# Side-chain choices for a minibinder against a gamma carbonic anhydrase family protein

The starting design was a 66-residue helical minibinder that sat with its first and fourth helices against a bacterial gamma carbonic anhydrase family protein. All structures and binding effects described here were computed, not measured.

Target sequence: MIRTLGDKSPKIDPTAFVSEFAYVVGDVELGPHSSIWPGAIIRADSGKIQIGAGSNVQDNSVLHADADARIGDNVTIGHGVVCHARLIGNGSLIGNGATLNDGVILGESCLVAAGSTIVDNSEFIHKSLIRGTPAKVIGKIRSRHSELMQRAAASYVNRIATYNSSDLGHTSTSVT

Starting binder sequence: DEDLIFFQILLQFAPPEFRKRFAKVLRKRGQKVDEFSIEAIAETMAKLIETDPSVLKDFIKVFDQQ

Folding the sequences together gives this model.
């Protein structure tokens, strides 16, 4: 489901995938080969939400923010994530069931462990391994981890073709 | 510790077939692992990558299989 809110309509790259059971509304930009999976909600009613190339927002996750928000390239947002972050840097991976509260800034190639809660306005530098409730840096992401995170993101890009050929995507947008 | 946490999170996204593929890589390296246990697979991956870093290329190849 792709919807206009007032005069703001989603702008979706032709190569992006939006599940027929996803809900995308307002000033949303989806980059090339990005993907929005079943039950995910992207609601941009107070600012623009930009999702970069090759990024995936997995099943039942919610992206909403009260200001402009940027999800970078090749980001993985796992299942059941509640995300109000302002910025998630390229190549980062958000584990299943994590909560990122308002104003959160993550650098590039960060990993947020499953079930973690990141409190308001937290800022984490690139390659941070983050866990807990409240979440803290517990280690550093190494090159071997980044390589696997990139391959995990790429696997969702590759999955787009299968879902399109099975008619599981949204077939049109309400805007250009 | 960082490897263990990383692999636990990575395997949470993997459908059962990917977990089987990781388990197969581990078994080829002489490891016994319960392919139905994310914890067991992650622990074994973390131990192996520390002692035999060349296994990383095999882990990467799991994502290249159809």
């Amino acid at each position: 489901m792709i919807r206009t809110l007032g005069d703001k309509s989603p702008k979706i790259d032709p190569t992006a995938f939006v599940s027929e059971f996803a809900y995308v509304v307002g000033d949303v930009e989806l980059g090339p080969h990005s993907s929005i999976w079943p039950g995910a909600i992207i609601r941009a009613d107070s600012g623009k939400i930009q999702i970069g190339a090759g990024s995936n927002v997995q099943d039942n996750s919610v992206l909403h923010a009260d200001a402009d928000a940027r999800i970078g390239d090749n980001v993985t947002i796992g299942h059941g994530v509640v995300c109000h972050a302002r910025l998630i840097g390229n190549g980062s991976l958000i584990g299943n069931g994590a909560t990122l509260n308002d104003g959160v800034i993550l650098g590039e190639s960060c990993l947020v462990a499953a079930g973690s809660t990141i409190v308001d306005n937290s800022e984490f530098i690139h390659k941070s391994l983050i866990r807990g409730t409240p979440a803290k840096v517990i280690g550093k992401i190494r090159s071997r981890h980044s390589e696997l995170m990139q391959r995990a993101a790429a696997s969702y890009v590759n999955r787009i073709a299968t879902y399109n050929s099975s008619d599981l995507g949204h077939t049109s947008t309400s805007v250009t | 510790d960082e490897d263990l946490i990383f692999f636990q999170i990575l395997l949470q996204f993997a459908p059962p077939e990917f977990r089987k593929r990781f388990a197969k890589v581990l078994r080829k390296r002489g490891q016994k692992v319960d392919e139905f246990s994310i914890e067991a697979i992650a622990e074994t991956m973390a131990k192996l990558i520390e002692t035999d870093p060349s296994v990383l290329k095999d882990f990467i190849k799991v994502f290249d299989q159809q």

Binder helix 1 made most of the contacts. Its Glu2 and Asp3 formed salt bridges with target Arg142 and Arg144, respectively, and its Phe6 lay among target Leu111, His145, Leu148 and Met149. Further along, its Ile9 and Phe13 rested on target loops. From binder helix 4, Leu56, Ile60, Phe63 and Asp64 lined the target helix carrying Arg144, Leu148 and Arg151.

Below, Gln58 and all residues numbered above 66 are the target's, and the rest are the binder's. Each mutant was built on and compared with the current lead, initially the starting design.

## The nonpolar face

With I9F/L10W/I49L/F63Y in place, the binder was predicted to bind about as well as before, and the lead stayed unchanged. In helix 1, Phe9 left target Leu111 and reached Leu129, Arg131 and Ile138. Trp10 settled against Leu93, Leu148, Met149 and Ala152, where Leu10 had only grazed the surface. Leu49 and Tyr63 kept their predecessors' partners. Covering more of the target with aromatic rings brought no net benefit in this combination.

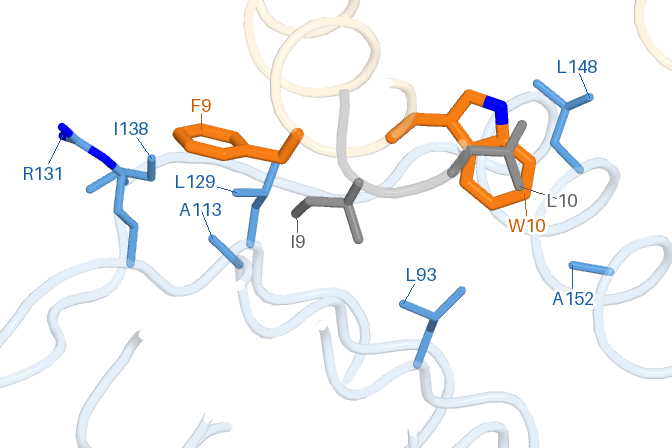
I9F and L10W, with old side chains in gray, new ones in orange and target residues in blue, including Leu93, Leu129, Arg131 and Leu148. These views use one predicted model apiece and draw its polar contacts as dashes; the text goes by what most predictions agree on, which may be fewer bonds.

For L10K/L56V, predicted affinity was sharply down. Leu10 had lain at the edge of target Leu148 and Ala152, and Leu56 had leaned on Arg144 and Leu148. The mutant could not be placed reliably, so its contacts are unknown. A charge in nonpolar surroundings, a shorter side chain on helix 4, or both may have been responsible.

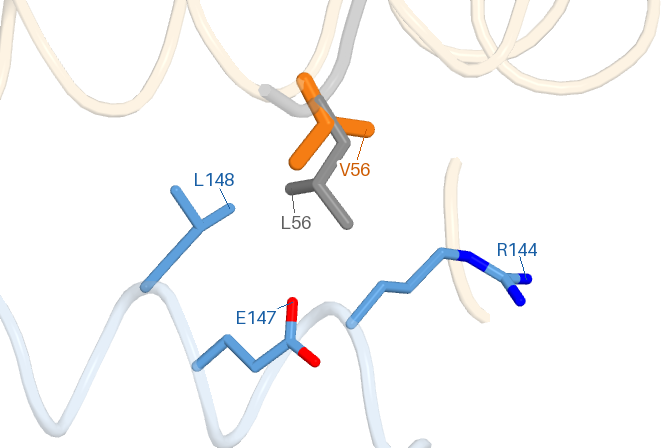
L56V beside target Arg144, Glu147 and Leu148.

## Around target Arg142 and Arg144

E2K/D64E was predicted to weaken binding. Lys2 stayed against target Gly139, but lost the Arg142 salt bridge and hydrogen-bonded to the backbone of Ile138 instead of Lys140. Glu64 kept its charge yet hardly reached Arg151, the salt-bridge partner of Asp64. Losing these charge pairs probably outweighed small gains elsewhere, though neither mutation was tested alone.

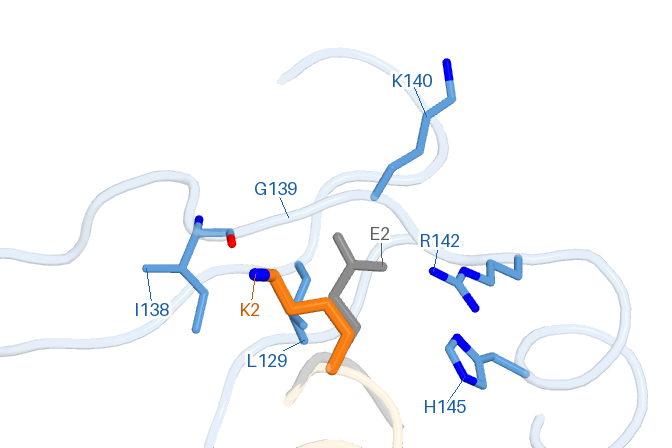
E2K with target Ile138, Gly139, Lys140 and Arg142.

Where D3Y was made, modelled affinity fell steeply. Asp3 had paired with target Arg144 and hydrogen-bonded to His145, whereas the mutant had no dependable bound arrangement. Tyrosine can form hydrogen bonds, but it is neutral and much longer, so it presumably could not serve these neighboring residues as a compact carboxylate did.

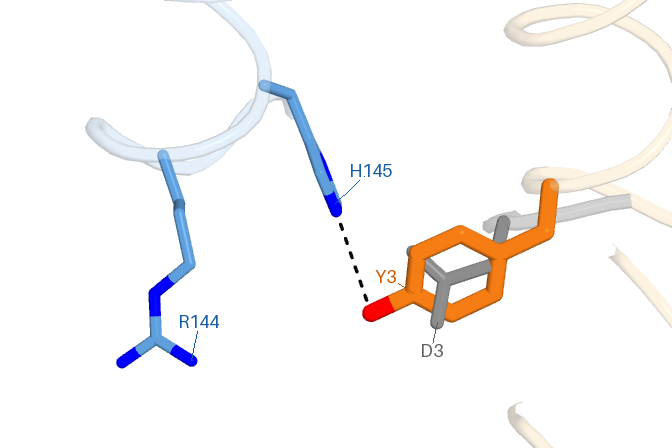
D3Y next to target Arg144 and His145.

With D3I in place, the binder was expected to bind far worse. Again, no trustworthy placement emerged. Isoleucine is closer to aspartate in size but offers neither a salt bridge to Arg144 nor a side-chain hydrogen bond to His145. Together with the tyrosine result, this suggested that the missing carboxylate mattered more than the added bulk.

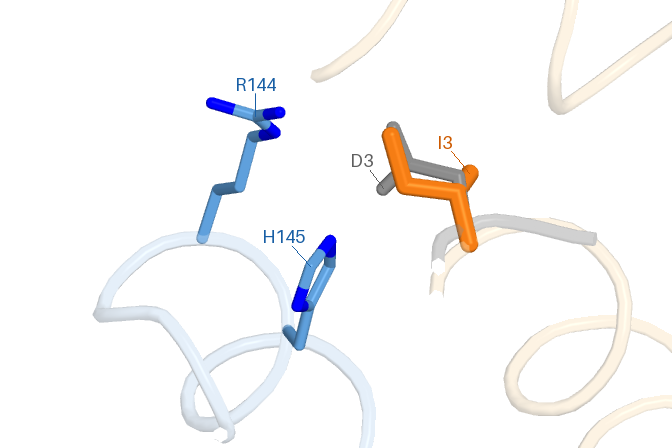
D3I next to target Arg144 and His145.

For I49W, predicted affinity was down. Ile49, in binder helix 3, had touched target Arg144, and tryptophan extended that contact to His145 and Leu148. The contacts alone do not explain the loss, although the large ring may have crowded the site used by Asp3.

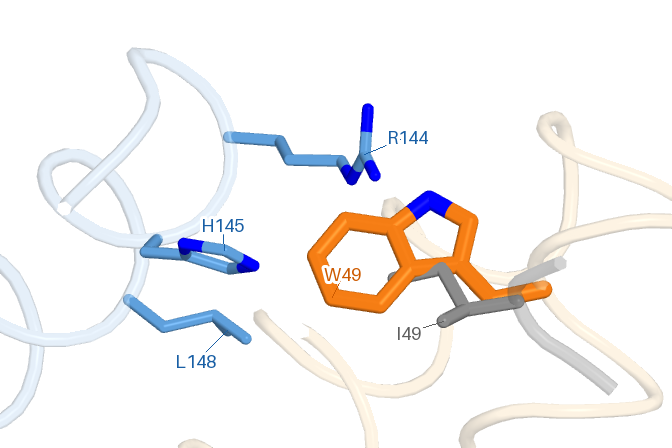
I49W against target Arg144, His145 and Leu148.

## Along the target loops

I9T strengthened predicted binding and became the current lead. Thr9 touched target Leu111 and Ala113, just as isoleucine had. Nearby, the backbone of binder Gln12 gained a hydrogen bond to Asn96, and Phe13 gained contact with Ala152 and Tyr156. A smaller, more polar side chain may have let helix 1 settle better against the loops.

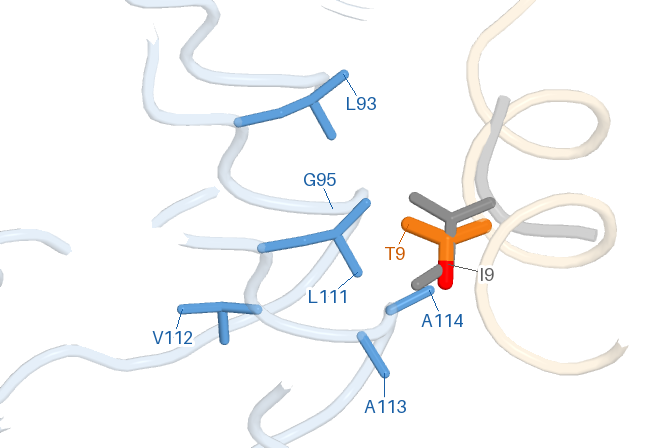
I9T among target Leu111, Val112, Ala113 and Ala114.

Where F13N/I60L was made, computed affinity climbed, and both mutations joined Thr9 in the current lead. Phe13 had rested on target Gln58, Thr76, Ala152 and Tyr156. Asn13 instead lay against Gly95 and hydrogen-bonded to the Asn96 side chain and the backbone of Ile94 and Asn96. A small amide suits such exposed polar groups because it both donates and accepts hydrogen bonds.

On helix 4, Ile60 had touched only Arg151 in the preceding lead, while Leu60 also reached Glu147 and Leu148 and made a backbone hydrogen bond to Arg151. Either mutation could have supplied the gain.

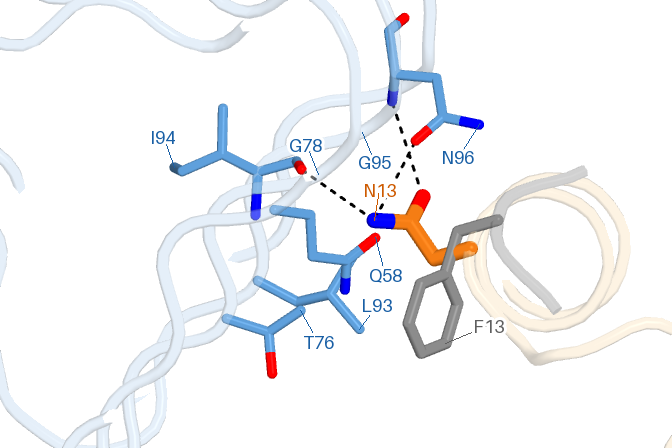
F13N with target Gln58, Thr76, Ile94, Gly95 and Asn96.

With T9H/F59M/L60D/D64Y in place, the binder was predicted to bind far worse. His9 added a hydrogen bond to the backbone of target Ala114, and Met59 lost the faint contact Phe59 had made with Leu148. Asp60 formed a salt bridge with Arg151 but gave up Glu147 and Leu148, while Tyr64 traded the Arg151 salt bridge for a hydrogen bond and packing. Binder Leu56 also came off Leu148. Uncovering that nonpolar target residue was one plausible cost, and bulk at position 9 another.

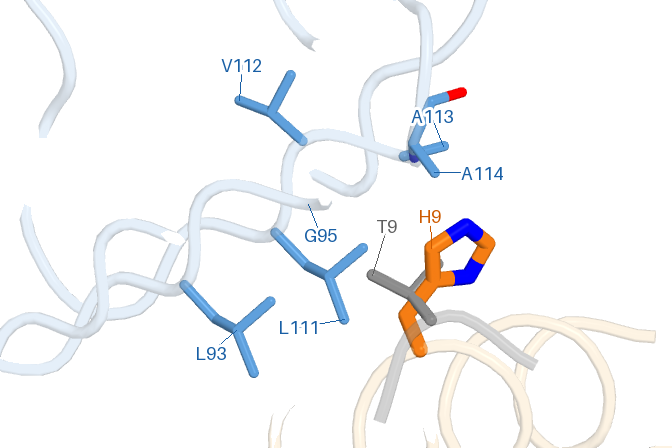
T9H among target Leu111, Ala113 and Ala114.

For E2Q/N13F/E17D/D64I, modelled affinity was down by a wide margin. Phe13 covered the loops without asparagine's hydrogen bonds, and the Gln12 backbone let go of target Asn96. Gln2 lost the salt bridge to Arg142, Ile64 the one to Arg151, and the shorter Asp17 in helix 2 the one Glu17 had made to Arg159. The combined loss of polar pairing probably hurt, but no single mutation could be blamed.

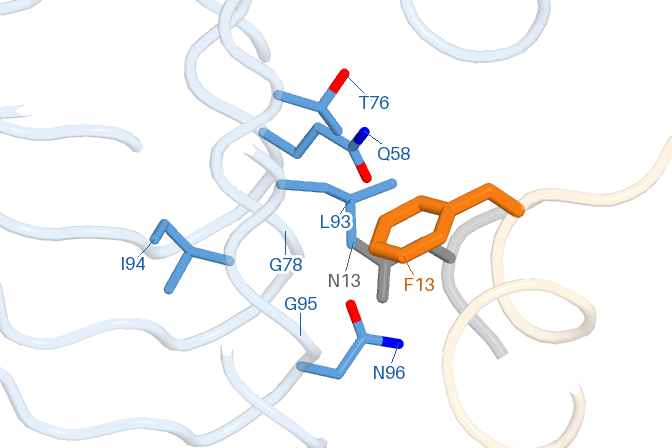
N13F with target Gln58, Thr76, Gly78, Leu93 and Asn96.

## Against the target helix

D3W/F6T was predicted to weaken binding. Trp3 lay across target Arg144, His145 and Leu148 without aspartate's salt bridge or hydrogen bond. Thr6 kept Leu111 and His145 but fell short of Leu148 and Met149, which the phenyl ring had reached. Thr9 also lost Ala113. The result fit a preference for aspartate at position 3, although the shrunken side chain at position 6 may have contributed.

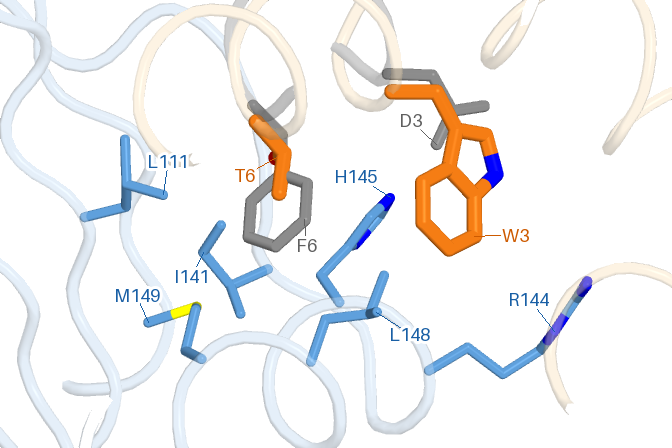
F6T and D3W with target Leu111, Arg144, His145, Leu148 and Met149.

Where E2Q/F63I was made, expected affinity dropped. Gln2 kept the hydrogen bond to the backbone of target Lys140 but, being neutral, lost the Arg142 salt bridge. Ile63 held Leu148 and Arg151 without reaching Ala152 as Phe63 had, and Leu60 lost its backbone hydrogen bond to Arg151. The cost could have come from either end of the interface.

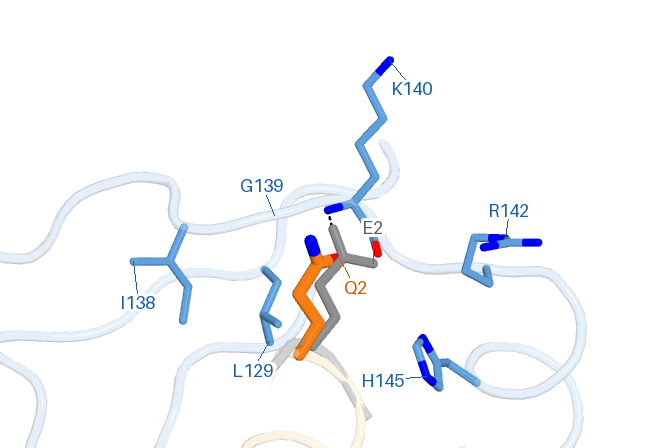
E2Q with target Leu129, Gly139, Lys140 and Arg142.

With F6I/F63R in place, the binder was computed to bind much worse. Ile6 kept target His145 but left Leu111, Leu148 and Met149 for Leu129 and Ile141. Arg63 gained a hydrogen bond to Ser155, but lost Leu148 and put a positive charge beside Arg151. The salt bridge from binder Glu17 to Arg159 also disappeared. Both phenylalanines seemed well suited to the target helix, though neither was ever replaced alone.

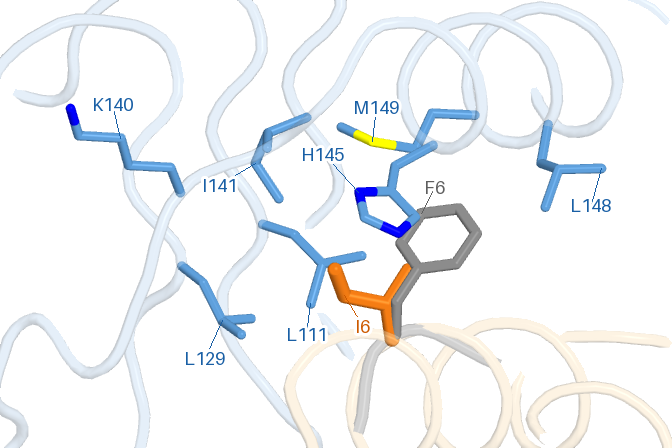
F6I among target Leu111, Leu129, Ile141, His145, Leu148 and Met149.

## The target strands and the ends of binder helix 1

For I5E/P15E/I49V/L60I, predicted affinity was essentially flat, and the mutations were not kept. Glu5 retained isoleucine's contacts with target Leu129, Arg131 and Ile138 and added a salt bridge to Arg131. In the loop after helix 1, Glu15 touched Arg159 as proline had and hydrogen-bonded to Tyr156. Val49 made firmer contact with Arg144, while Ile60 lacked the backbone hydrogen bond to Arg151. Gains and losses may have cancelled, or the new polar contacts may have been worth little in competition with water.

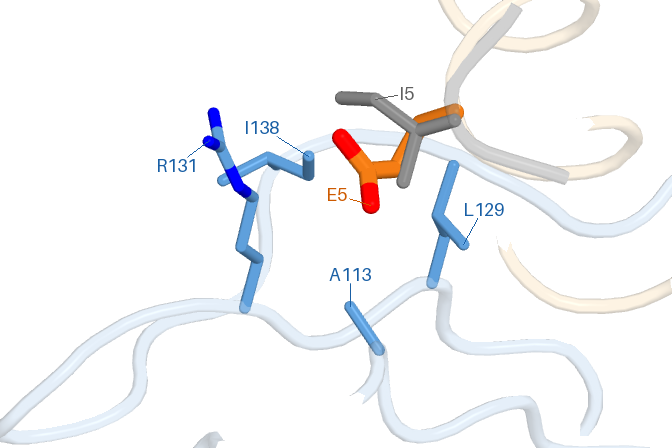
I5E with target Ala113, Leu129, Arg131 and Ile138.

E2H left predicted binding about unchanged, so Glu2 stayed. His2 hydrogen-bonded to the backbone of target Ile138 instead of Lys140 and lost the Arg142 salt bridge, but binder Asp1 took over that pairing. No such compensation had appeared in the Lys2 or Gln2 mutants. This suggested that an acidic partner for Arg142 mattered more than which residue supplied it, although those mutants carried other changes too.

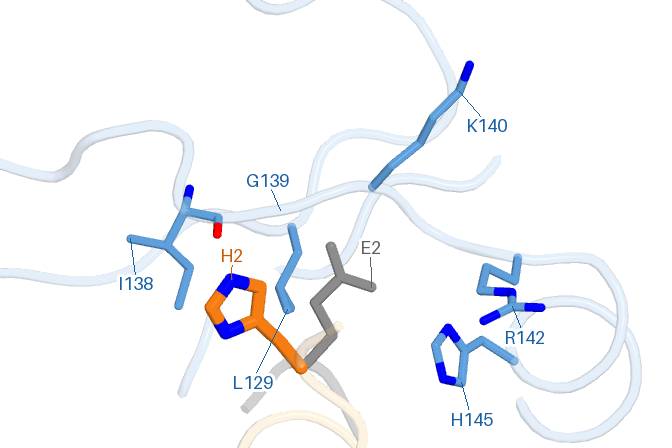
E2H with target Leu129, Ile138, Lys140 and Arg142.

Where I5V/L10F/P15D/D64N was made, predicted affinity rose, and this mutant became the current lead. Val5 kept isoleucine's strand contacts, and Phe10 rested on target Leu148 and Ala152, which Leu10 had only brushed. Asp15 replaced proline's packing on Arg159 with a salt bridge, taking over from Glu17, while Asn64 gave up the one to Arg151. Thr9 gained a hydrogen bond to the Ala114 backbone, and Asn13 exchanged its bonds to the loop backbone for one to target Gln58. Better filling at position 10 and the new charge pair were plausible contributors, but neither was isolated.

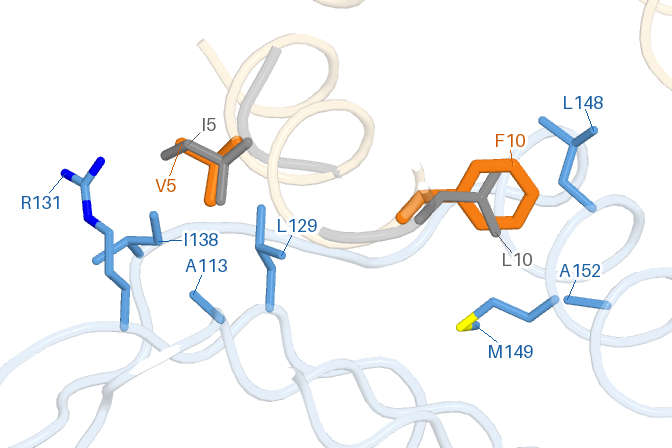
I5V and L10F with target Leu129, Arg131, Ile138, Leu148 and Ala152.

## The whole interface

The best design of the series carried I5V/I9T/L10F/F13N/P15D/I60L/D64N. It was predicted to bind far better than the start, with a confidently modelled interface.

Its sequence: DEDLVFFQTFLQNADPEFRKRFAKVLRKRGQKVDEFSIEAIAETMAKLIETDPSVLKDFLKVFNQQ

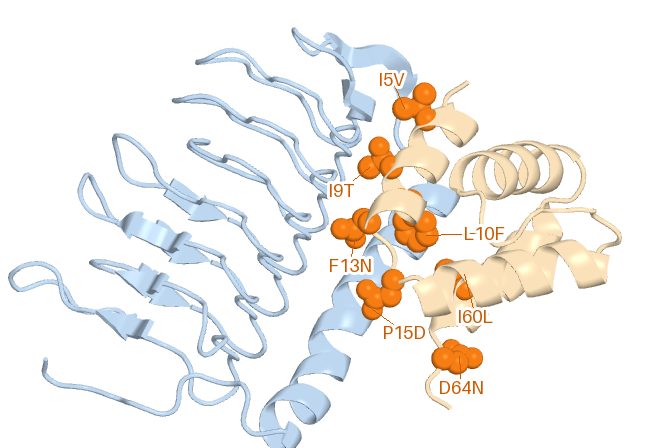
The whole final complex, with the target in pale blue, the binder in pale orange and side chains that differ from the start as orange spheres.

The predictions favored nonpolar cover over the target helix around Leu148 and Ala152, supplied by binder Phe6, Phe7, Phe10, Leu56, Leu60 and Phe63. Modest aliphatic side chains sufficed at positions 5 and 49. Facing the target loops, they favored small polar residues: threonine at 9, the only gain traced to a single mutation, and asparagine at 13, which came with Leu60. Around this core they favored acids opposite the target's arginines, most clearly Asp3 for Arg144, along with Glu2 or a neighboring acid for Arg142 and Asp15 for Arg159. A salt bridge from position 64 was dispensable.

The predictions argued against replacing Asp3 or putting tryptophan at 49. Less certainly, since these changes came in combinations, they also disfavored shrinking Phe6 or Phe63, leaving target Arg142 unpaired, and placing charges at binder positions 10, 60 or 63 on the nonpolar face.